# Fitting a minibinder to a Flavobacterium DUF4468 protein

A surface that mixes oily and charged side chains sets a binder two tasks: it must cover the nonpolar groups without stranding the charged ones away from water or a partner. The site considered here, on a DUF4468 domain-containing protein from Flavobacterium, posed that problem with a largely helical surface rich in leucine, phenylalanine and lysine. All structures and binding effects below were computed from models, and none was measured.

Target sequence: MRYNFFYSIMISILFLNNFYSQKLTENKIDEFTKQSIQKTSWETLFSTMKGTSYFRISKIDNILFIQLKFRLNDGFETKSFSIEKDQELMFKTKEGEIITLKNLKSTVTCVGCGAISFNASQALGIEVSYQMSEEQFNVLKNSFLEKIRIYTDVDYKEFEIKKKNALLFTDSLKLIH

Starting binder, 63 residues: SAEIERLFDRLSPDQRARLQRLRRIMAGHLETGEPFSPGEDEFVDSALAEPDLWALIEAARRQ

Modelled complex:
């Protein structure tokens, strides 16, 4: 086939990337509160020997959140910890941006709380929501994550983000609006 | 866009095939929510490590 055929395939590939059946698990107006609610599916943010994390992006009216589940994968002595209100989640992007988000609500670890399946988990985990400004959302939506730092009541935890997960993160943000 | 077309034009036929496979795997994962199979996981990591493929993906996401 000629160049025109290959260009047609190229354009289809690029538009399919923007046209994929990207899923919101919720996209509704709540019947009782009348709030607009958008939420993405849970996706892996990182998975290492030290920890596993899942994220989803949520928008309720004009307020944007990243919801993060974090679970210790292996801990001969897993410690309970908390993430207090206003404690930071920091992103470093491959473009060199540093984005700092703050926890909405003090939360403590609990058994199984970092999981996204109905299968039982014995590991301590935590689920927290971090609010984003519209500016921060737009920066992250146009960036690729390199590293994340999570502050807790006892220490901070750092994880590198693989390109695969950075791509999924960016694509999830692009689902909102 | 002209940048995306230039980046795509520089890909070898083998790289173009890898890009199409990458897109199919990523789209399927996003559509179904199923974990990557071990073969898919290895392929996606390998393909995204290629600078020419990554540059094109970055440019496409700016659109």
């Amino acid at each position: 086939m000629r160049y025109n055929f290959f260009y047609s395939i190229m354009i289809s590939i690029l538009f399919l990337n923007n046209f994929y059946s990207q899923k919101l698990t919720e996209n509704k107006i709540d019947e009782f509160t009348k709030q607009s609610i958008q939420k993405t599916s849970w996706e892996t943010l990182f998975s290492t020997m030290k920890g596993t994390s899942y994220f989803r992006i949520s928008k309720i009216d004009n307020i944007l959140f990243i919801q993060l589940k974090f679970r210790l994968n292996d801990g001969f002595e897993t410690k309970s910890f908390s993430i207090e209100k206003d404690q930071e989640l920091m992103f470093k992007t491959k473009e060199g941006e540093i984005i700092t988000l703050k926890n909405l609500k003090s939360t403590v670890t609990c058994v199984g709380c970092g999981a996204i399946s109905f299968n039982a988990s014995q590991a301590l985990g935590i689920e927290v929501s971090y609010q984003m400004s519209e500016e921060q959302f737009n920066v992250l939506k146009n960036s690729f994550l390199e590293k994340i730092r999570i502050y807790t009541d006892v220490d901070y935890k750092e994880f590198e983000i693989k390109k695969k997960n950075a791509l999924l993160f960016t694509d999830s943000l692009k689902l909102i609006h | 866009s002209a940048e995306i077309e230039r980046l795509f034009d520089r890909l070898s036929p083998d790289q173009r095939a890898r890009l199409q496979r990458l897109r199919r795997i990523m789209a399927g994962h996003l559509e179904t929510g199923e974990p990557f199979s071990p073969g898919e996981d290895e392929f996606v990591d390998s393909a995204l490590a290629e600078p020419d493929l990554w540059a094109l993906i970055e440019a496409a996401r700016r659109q």

The starting binder, which the model could not place reliably on the target, served as the first running best.

## Candidate 1: R24L and H29D

The R24L/H29D variant was predicted to lose affinity for the target. Both edits lay in the binder's second helix and made it more negative. Neither version had a dependable binding mode, so no contact could explain the decline. The starting design was retained.

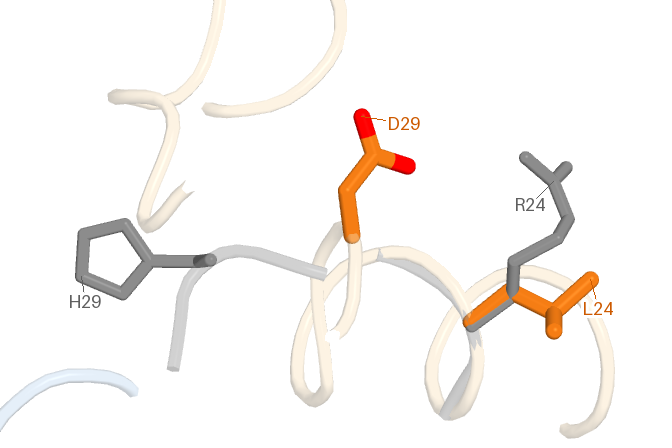
H29D and R24L, with the old binder laid onto the new pose, old side chains in gray and new ones in orange; target residues, blue elsewhere, are too distant to be drawn. Only one of the repeated predictions is pictured each time, with dashes for its possible hydrogen bonds; the text goes by what most predictions agree on, which may be fewer bonds.

## Candidate 2: S12T, L30R and R61Y

With S12T, L30R and R61Y, predicted binding came out far stronger than for the running best. A defined complex emerged. Tyr61, in the binder's fourth helix, lay against target Phe144, Leu167, Thr170 and Asp171 and hydrogen-bonded to that aspartate. Arg30, in the second helix, formed a salt bridge to the same aspartate and touched target Ser21. The loop residue Thr12 made no lasting contact.

Tyrosine plausibly suited this spot because its ring covers nonpolar surface while its hydroxyl serves a polar neighbor, although the edits' contributions could not be separated. All three were carried forward.

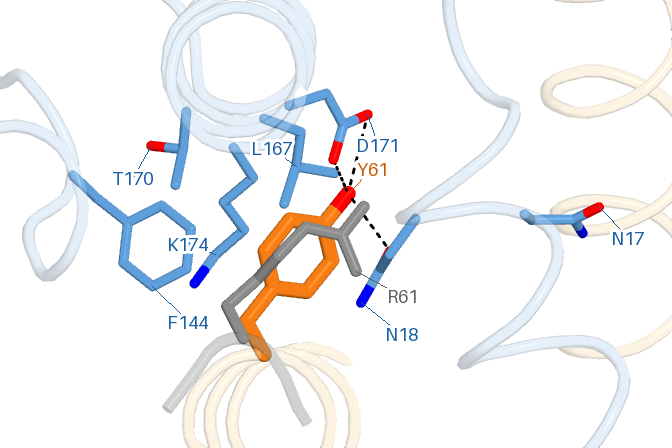
R61Y among target residues including Phe144, Leu167, Thr170 and Asp171.

## Candidate 3: R23G and L56V

Predicted binding strength for the R23G/L56V variant seemed higher than for the running best. Arg23, in the binder's second helix, had rested on target Met10, Ile13 and Leu14, whereas glycine only grazed Leu14 and Phe15. Val56, in the fourth helix, brushed target Ile11, where leucine had made no stable contact. The binder shifted, and its Ile4 stopped packing against Ile11.

Removing a long, charged side chain from an oily patch may have let the binder settle better, but Val56 could also have contributed. This candidate became the running best.

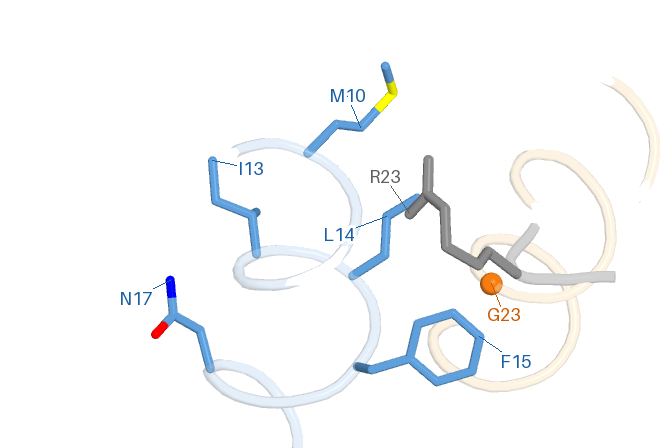
R23G beside target Met10, Ile13, Leu14 and Phe15.

## Candidate 4: D9A and A27S

The D9A/A27S variant was predicted to keep about the affinity of the running best. Ala9 gave up the first helix's hydrogen bond to target Asn4. In the second helix, position 27 exchanged a glancing contact with target Leu14 for one with Phe19. The pose moved, bringing binder Leu19 against target Ile13. The hydrogen bond appeared dispensable, and neither edit was kept.

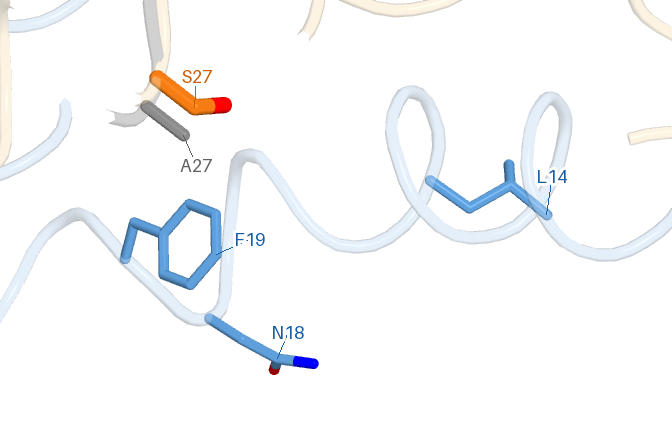
A27S near target Leu14, Asn18 and Phe19.

## Candidate 5: V44A, L48I and Y61F

With V44A, L48I and Y61F, modelled binding came out far weaker than for the running best. In the binder's third helix, Ala44 still touched target Lys164, and Ile48 preserved leucine's packing but lost a backbone hydrogen bond to Lys163. Phe61 kept tyrosine's neighbors and reached target Phe15 and Lys174, but lacked the hydroxyl to bond with Asp171.

The shifted pose offered new contacts, including a salt bridge from binder Arg30 to target Glu43. These apparently failed to make up for the lost hydrogen bonds or the reshaped third helix. The edits were discarded.

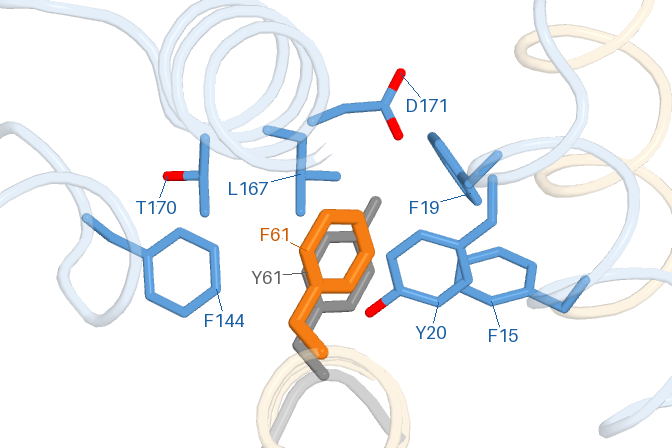
Y61F with target Phe15, Phe144, Leu167, Thr170 and Asp171.

## Candidate 6: D9A and I57V

Computed binding strength for the D9A/I57V variant seemed level with the running best. The bond to target Asn4 disappeared again. In the fourth helix, the shorter Val57 held target Leu167 but no longer reached Phe15, while binder Arg62 gained a hydrogen bond to the backbone of target Asn142. The small losses were either cheap or offset, and the running best stood.

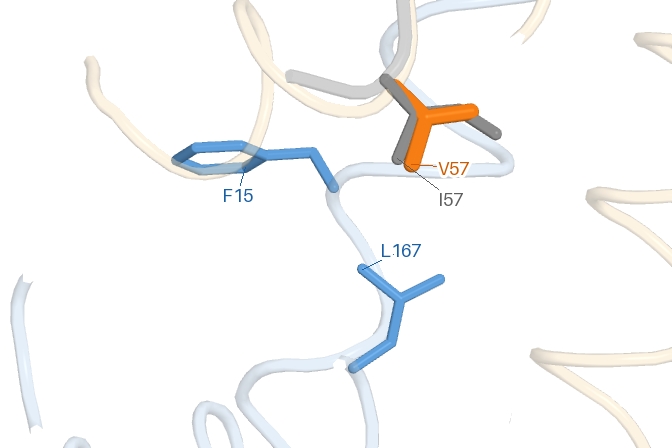
I57V beside target Phe15 and Leu167.

## Candidate 7: D9A, A27S and I57V

The D9A/A27S/I57V variant was expected to roughly match the running best in affinity. Ala9 and Ser27 only skimmed target Asn4 and Leu14, respectively, and this time Val57 reached both Phe15 and Leu167. Binder Val56 pressed closer to target Ile11, while Tyr61 left Thr170. Such small contacts evidently could come and go with little predicted effect. Nothing was carried forward.

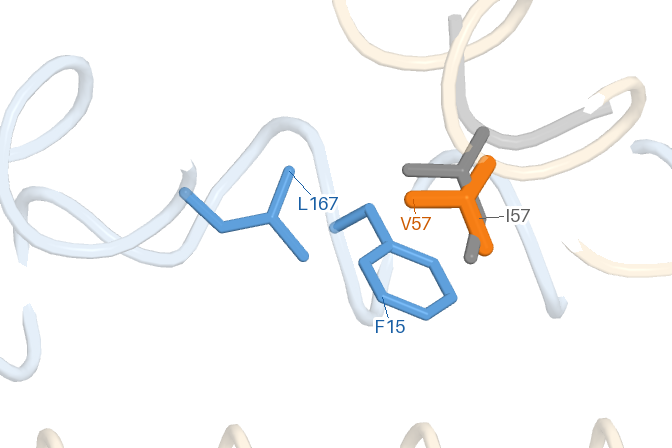
I57V with target Phe15 and Leu167.

## Candidate 8: F8Y and E58H

With F8Y and E58H, predicted binding came out weaker than for the running best. Tyr8, in the first helix, packed against target Tyr7 and Ile11 as phenylalanine had. His58, in the fourth, kept glutamate's contact with target Phe144 and added a hydrogen bond to Glu95. Binder Tyr61 and Arg62 also gained hydrogen bonds, but Ile57 lost target Leu167.

That lost packing, or a hydroxyl placed beside nonpolar surface at position 8, may have been costly, though the contacts gave no clear answer. Both edits were dropped.

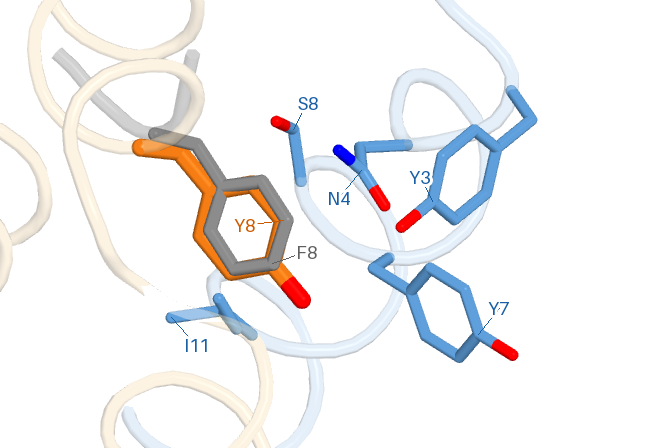
F8Y near target Asn4, Tyr7, Ser8 and Ile11.

## Candidate 9: I4V, A27S and E34K

Predicted binding strength for the I4V/A27S/E34K variant seemed comparable to that of the running best. Val4, in the first helix, and Ser27 gave up faint contacts with target Ser8 and Leu14, respectively. Loop position 34 engaged the target with neither charge, which probably explained why reversal mattered so little. The running best was unchanged.

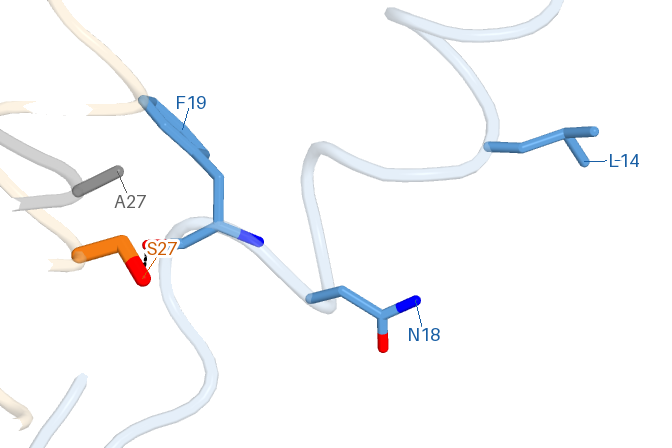
A27S alongside target Leu14, Asn18 and Phe19.

## Candidate 10: G23N, H29K and E58K

The G23N/H29K/E58K variant was predicted to retain about the same affinity as the running best. Asn23 made no persistent contact. Lys29 replaced histidine's hydrogen bond to target Glu43 with a salt bridge and still lay against Leu168, although binder Met26 lost that leucine. Lys58 packed against target Phe144 as glutamate had, suggesting that this contact depended more on the side chain's hydrocarbon stem than on its charge. The edits were not adopted.

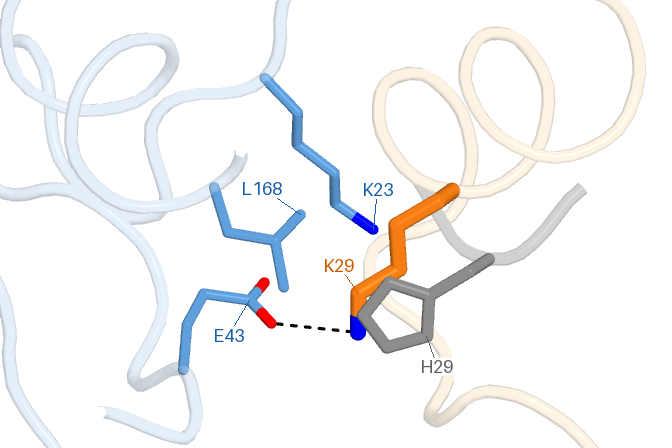
H29K with target Lys23, Glu43 and Leu168.

## Candidate 11: L22A, A27S and E31A

With L22A, A27S and E31A, computed binding came out about equal to the running best. Along the binder's second helix, Ala22 grazed target Phe15 as leucine had, Ser27 packed against Leu14, and Ala31 traded light contacts with Gln22 and Lys23 for packing on Tyr20.

Binder Met26 gained target Lys164, and Arg30 bonded to the backbone of target Phe15. Binder Leu48, however, lost its hydrogen bond to Lys163 and its contact with Leu167. Gains and losses may have cancelled, and the running best remained.

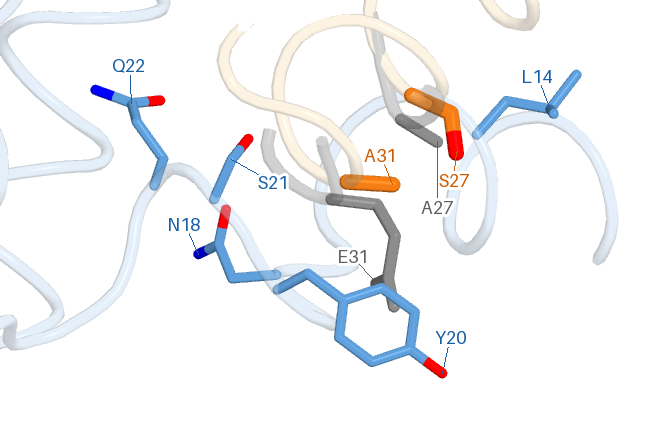
E31A and A27S near target Leu14, Tyr20, Ser21 and Gln22.

## Candidate 12: R30A and W54R

Predicted binding strength for the R30A/W54R variant seemed far lower than for the running best. The model could no longer place the binder with confidence. Arg30 had contacted target Lys23 and paired with Asp171, a salt bridge that alanine cannot form. Trp54, in the fourth helix, had lain among target Lys94, Phe144, Lys163 and Leu167. Arginine there would replace a broad ring with a positive charge close to lysines. Either edit could have been responsible, and both were rejected.

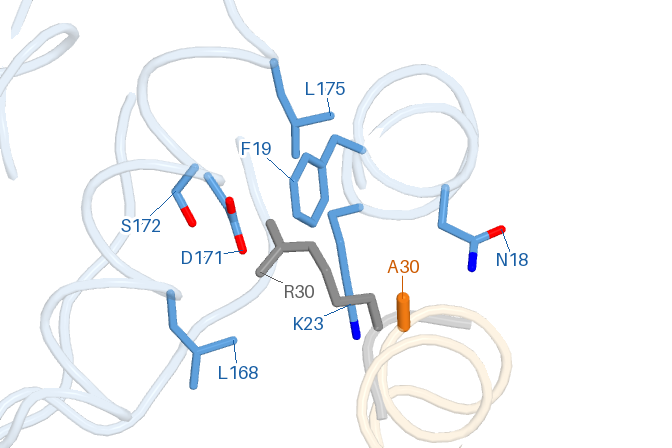
R30A, with the variant laid onto the earlier design's pose, near target Lys23, Leu168, Asp171 and Ser172.

## Candidate 13: G23K and Y61L

The G23K/Y61L variant was predicted to lose much of its affinity for the target. Lys23 on the binder packed against target Leu14 and Asn17. Leu61 retained target Phe144 and Leu167 and made a backbone hydrogen bond to Lys174, but lost Thr170 and Asp171. The pose shifted, and binder Arg30 picked up target Glu43 and Ser172.

As in candidate 5, removing tyrosine coincided with a displaced binder, hinting that its bond to Asp171 helped fix the pose. Restoring a long cation at position 23 may also have hurt. Neither edit was kept.

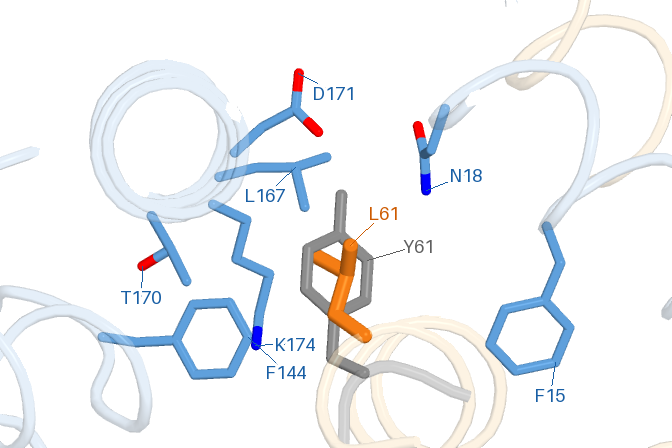
Y61L among target Phe144, Leu167, Thr170, Asp171 and Lys174.

## Candidate 14: D41I, W54E and Q63M

With D41I, W54E and Q63M, modelled binding came out far weaker than for the running best. No reliable complex remained. Ile41 removed a salt bridge from the third helix to target Lys164, while the terminal Gln63 had only brushed target Leu16. Glu54 offered the nearby target lysines an opposite charge but could not cover Phe144 and Leu167 as tryptophan had. Both charges at position 54 had now accompanied large predicted losses, suggesting that the ring mattered. The edits were set aside.

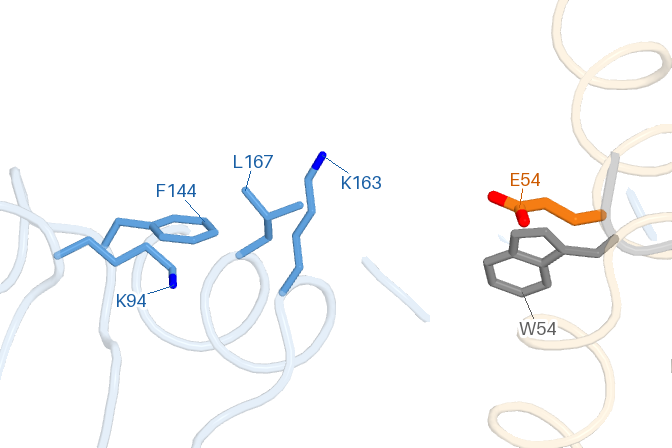
W54E beside target Lys94, Phe144, Lys163 and Leu167.

## Candidate 15: E31F, L48R and A49P

Computed binding strength for the E31F/L48R/A49P variant seemed far below that of the running best. Its placement was again uncertain. Leu48 had fitted against target Lys163, Lys164 and Leu167, where arginine would probably be repelled. Proline at position 49, previously just touching Lys163, could also distort the binder's third helix. Phe31 added bulk where glutamate had skimmed target Gln22 and Lys23. None was carried forward.

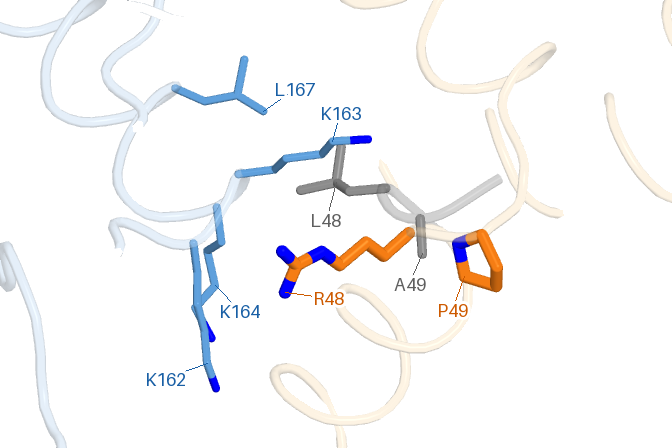
L48R and A49P, with the variant laid onto the earlier design's pose, near target Lys162, Lys163, Lys164 and Leu167.

## Candidate 16: I4V and A27S

The I4V/A27S variant was expected to keep roughly the affinity of the running best. As in candidate 9, only marginal contacts with target Ser8 and Leu14 vanished, consistent with both binder positions lying at the rim of the interface. The running best stayed in place.

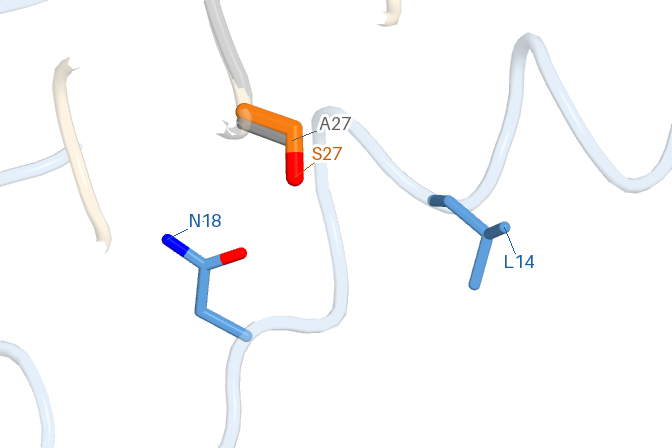
A27S near target Leu14 and Asn18.

## Candidate 17: E31D, F36E and V56I

With E31D, F36E and V56I, predicted binding came out far weaker than for the running best. Asp31 lost light contacts, and Ile56 grazed target Ile11 as valine had. The larger change was in the binder's loop, where Phe36 had covered target Lys164 and Leu168 but glutamate only brushed Tyr20 and Lys164.

Binder Met26 also lost target Leu167 and Leu168, and His29 lost its hydrogen bond to target Glu43. The phenyl ring may therefore have supported a whole cluster of contacts that a carboxylate could not. The edits were rejected.

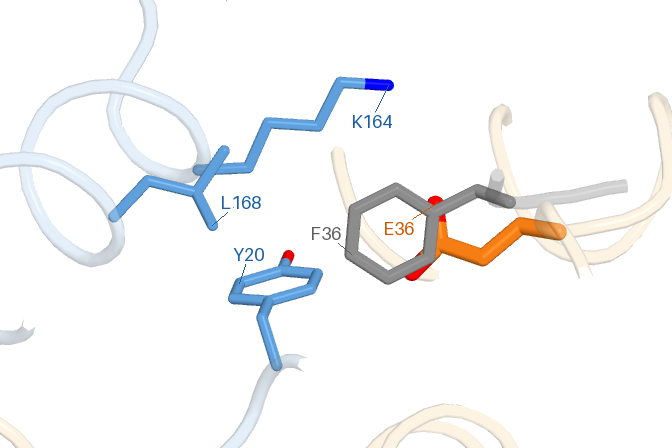
F36E with target Tyr20, Lys164 and Leu168.

## The best design and what the target wants

Candidate 3 was the best design overall, carrying S12T, R23G, L30R, L56V and R61Y. It had a confidently modelled interface and was predicted to bind far better than the start.

Final sequence: SAEIERLFDRLTPDQRARLQRLGRIMAGHRETGEPFSPGEDEFVDSALAEPDLWAVIEAAYRQ

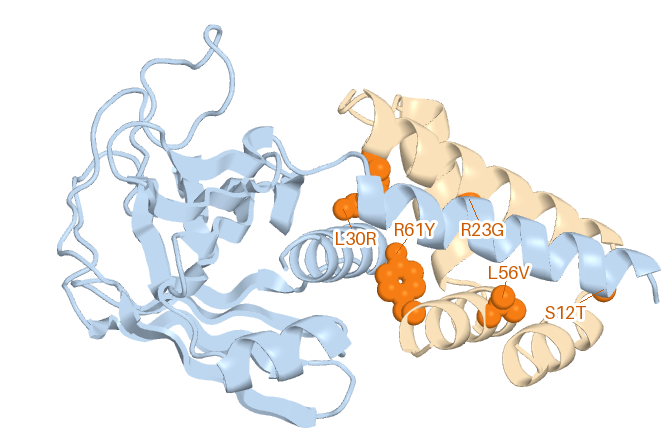
The whole final complex, with the target in pale blue, the binder in pale orange and side chains that differ from the start as orange spheres.

Because edits always came in groups, preferences at single positions remained inferences. The predictions favored nonpolar cover over target Phe144, Leu167, Leu168 and the neighboring lysine stems, supplied by binder Trp54, Tyr61, Phe36 and Leu48 with support from Met26, Val44 and Ile57. Binder Phe8 and Leu19 covered a further patch around target Ile11.

They also favored polar partners around that core: binder Tyr61 and Arg30 for target Asp171, Asp41 and Asp45 for the target's Lys162 and Lys164 region, and histidine or lysine at position 29 for target Glu43. Position 23 did best with glycine or asparagine. The substitutions tried at binder positions 4, 9, 22, 27, 34 and 57 were tolerated but brought no predicted gain.

The predictions argued against charges at binder positions 36, 48 and 54, proline in the third helix, and the loss of either partner of target Asp171. They favored keeping large nonpolar side chains at the center, with matching charges and hydrogen bonds at its edge.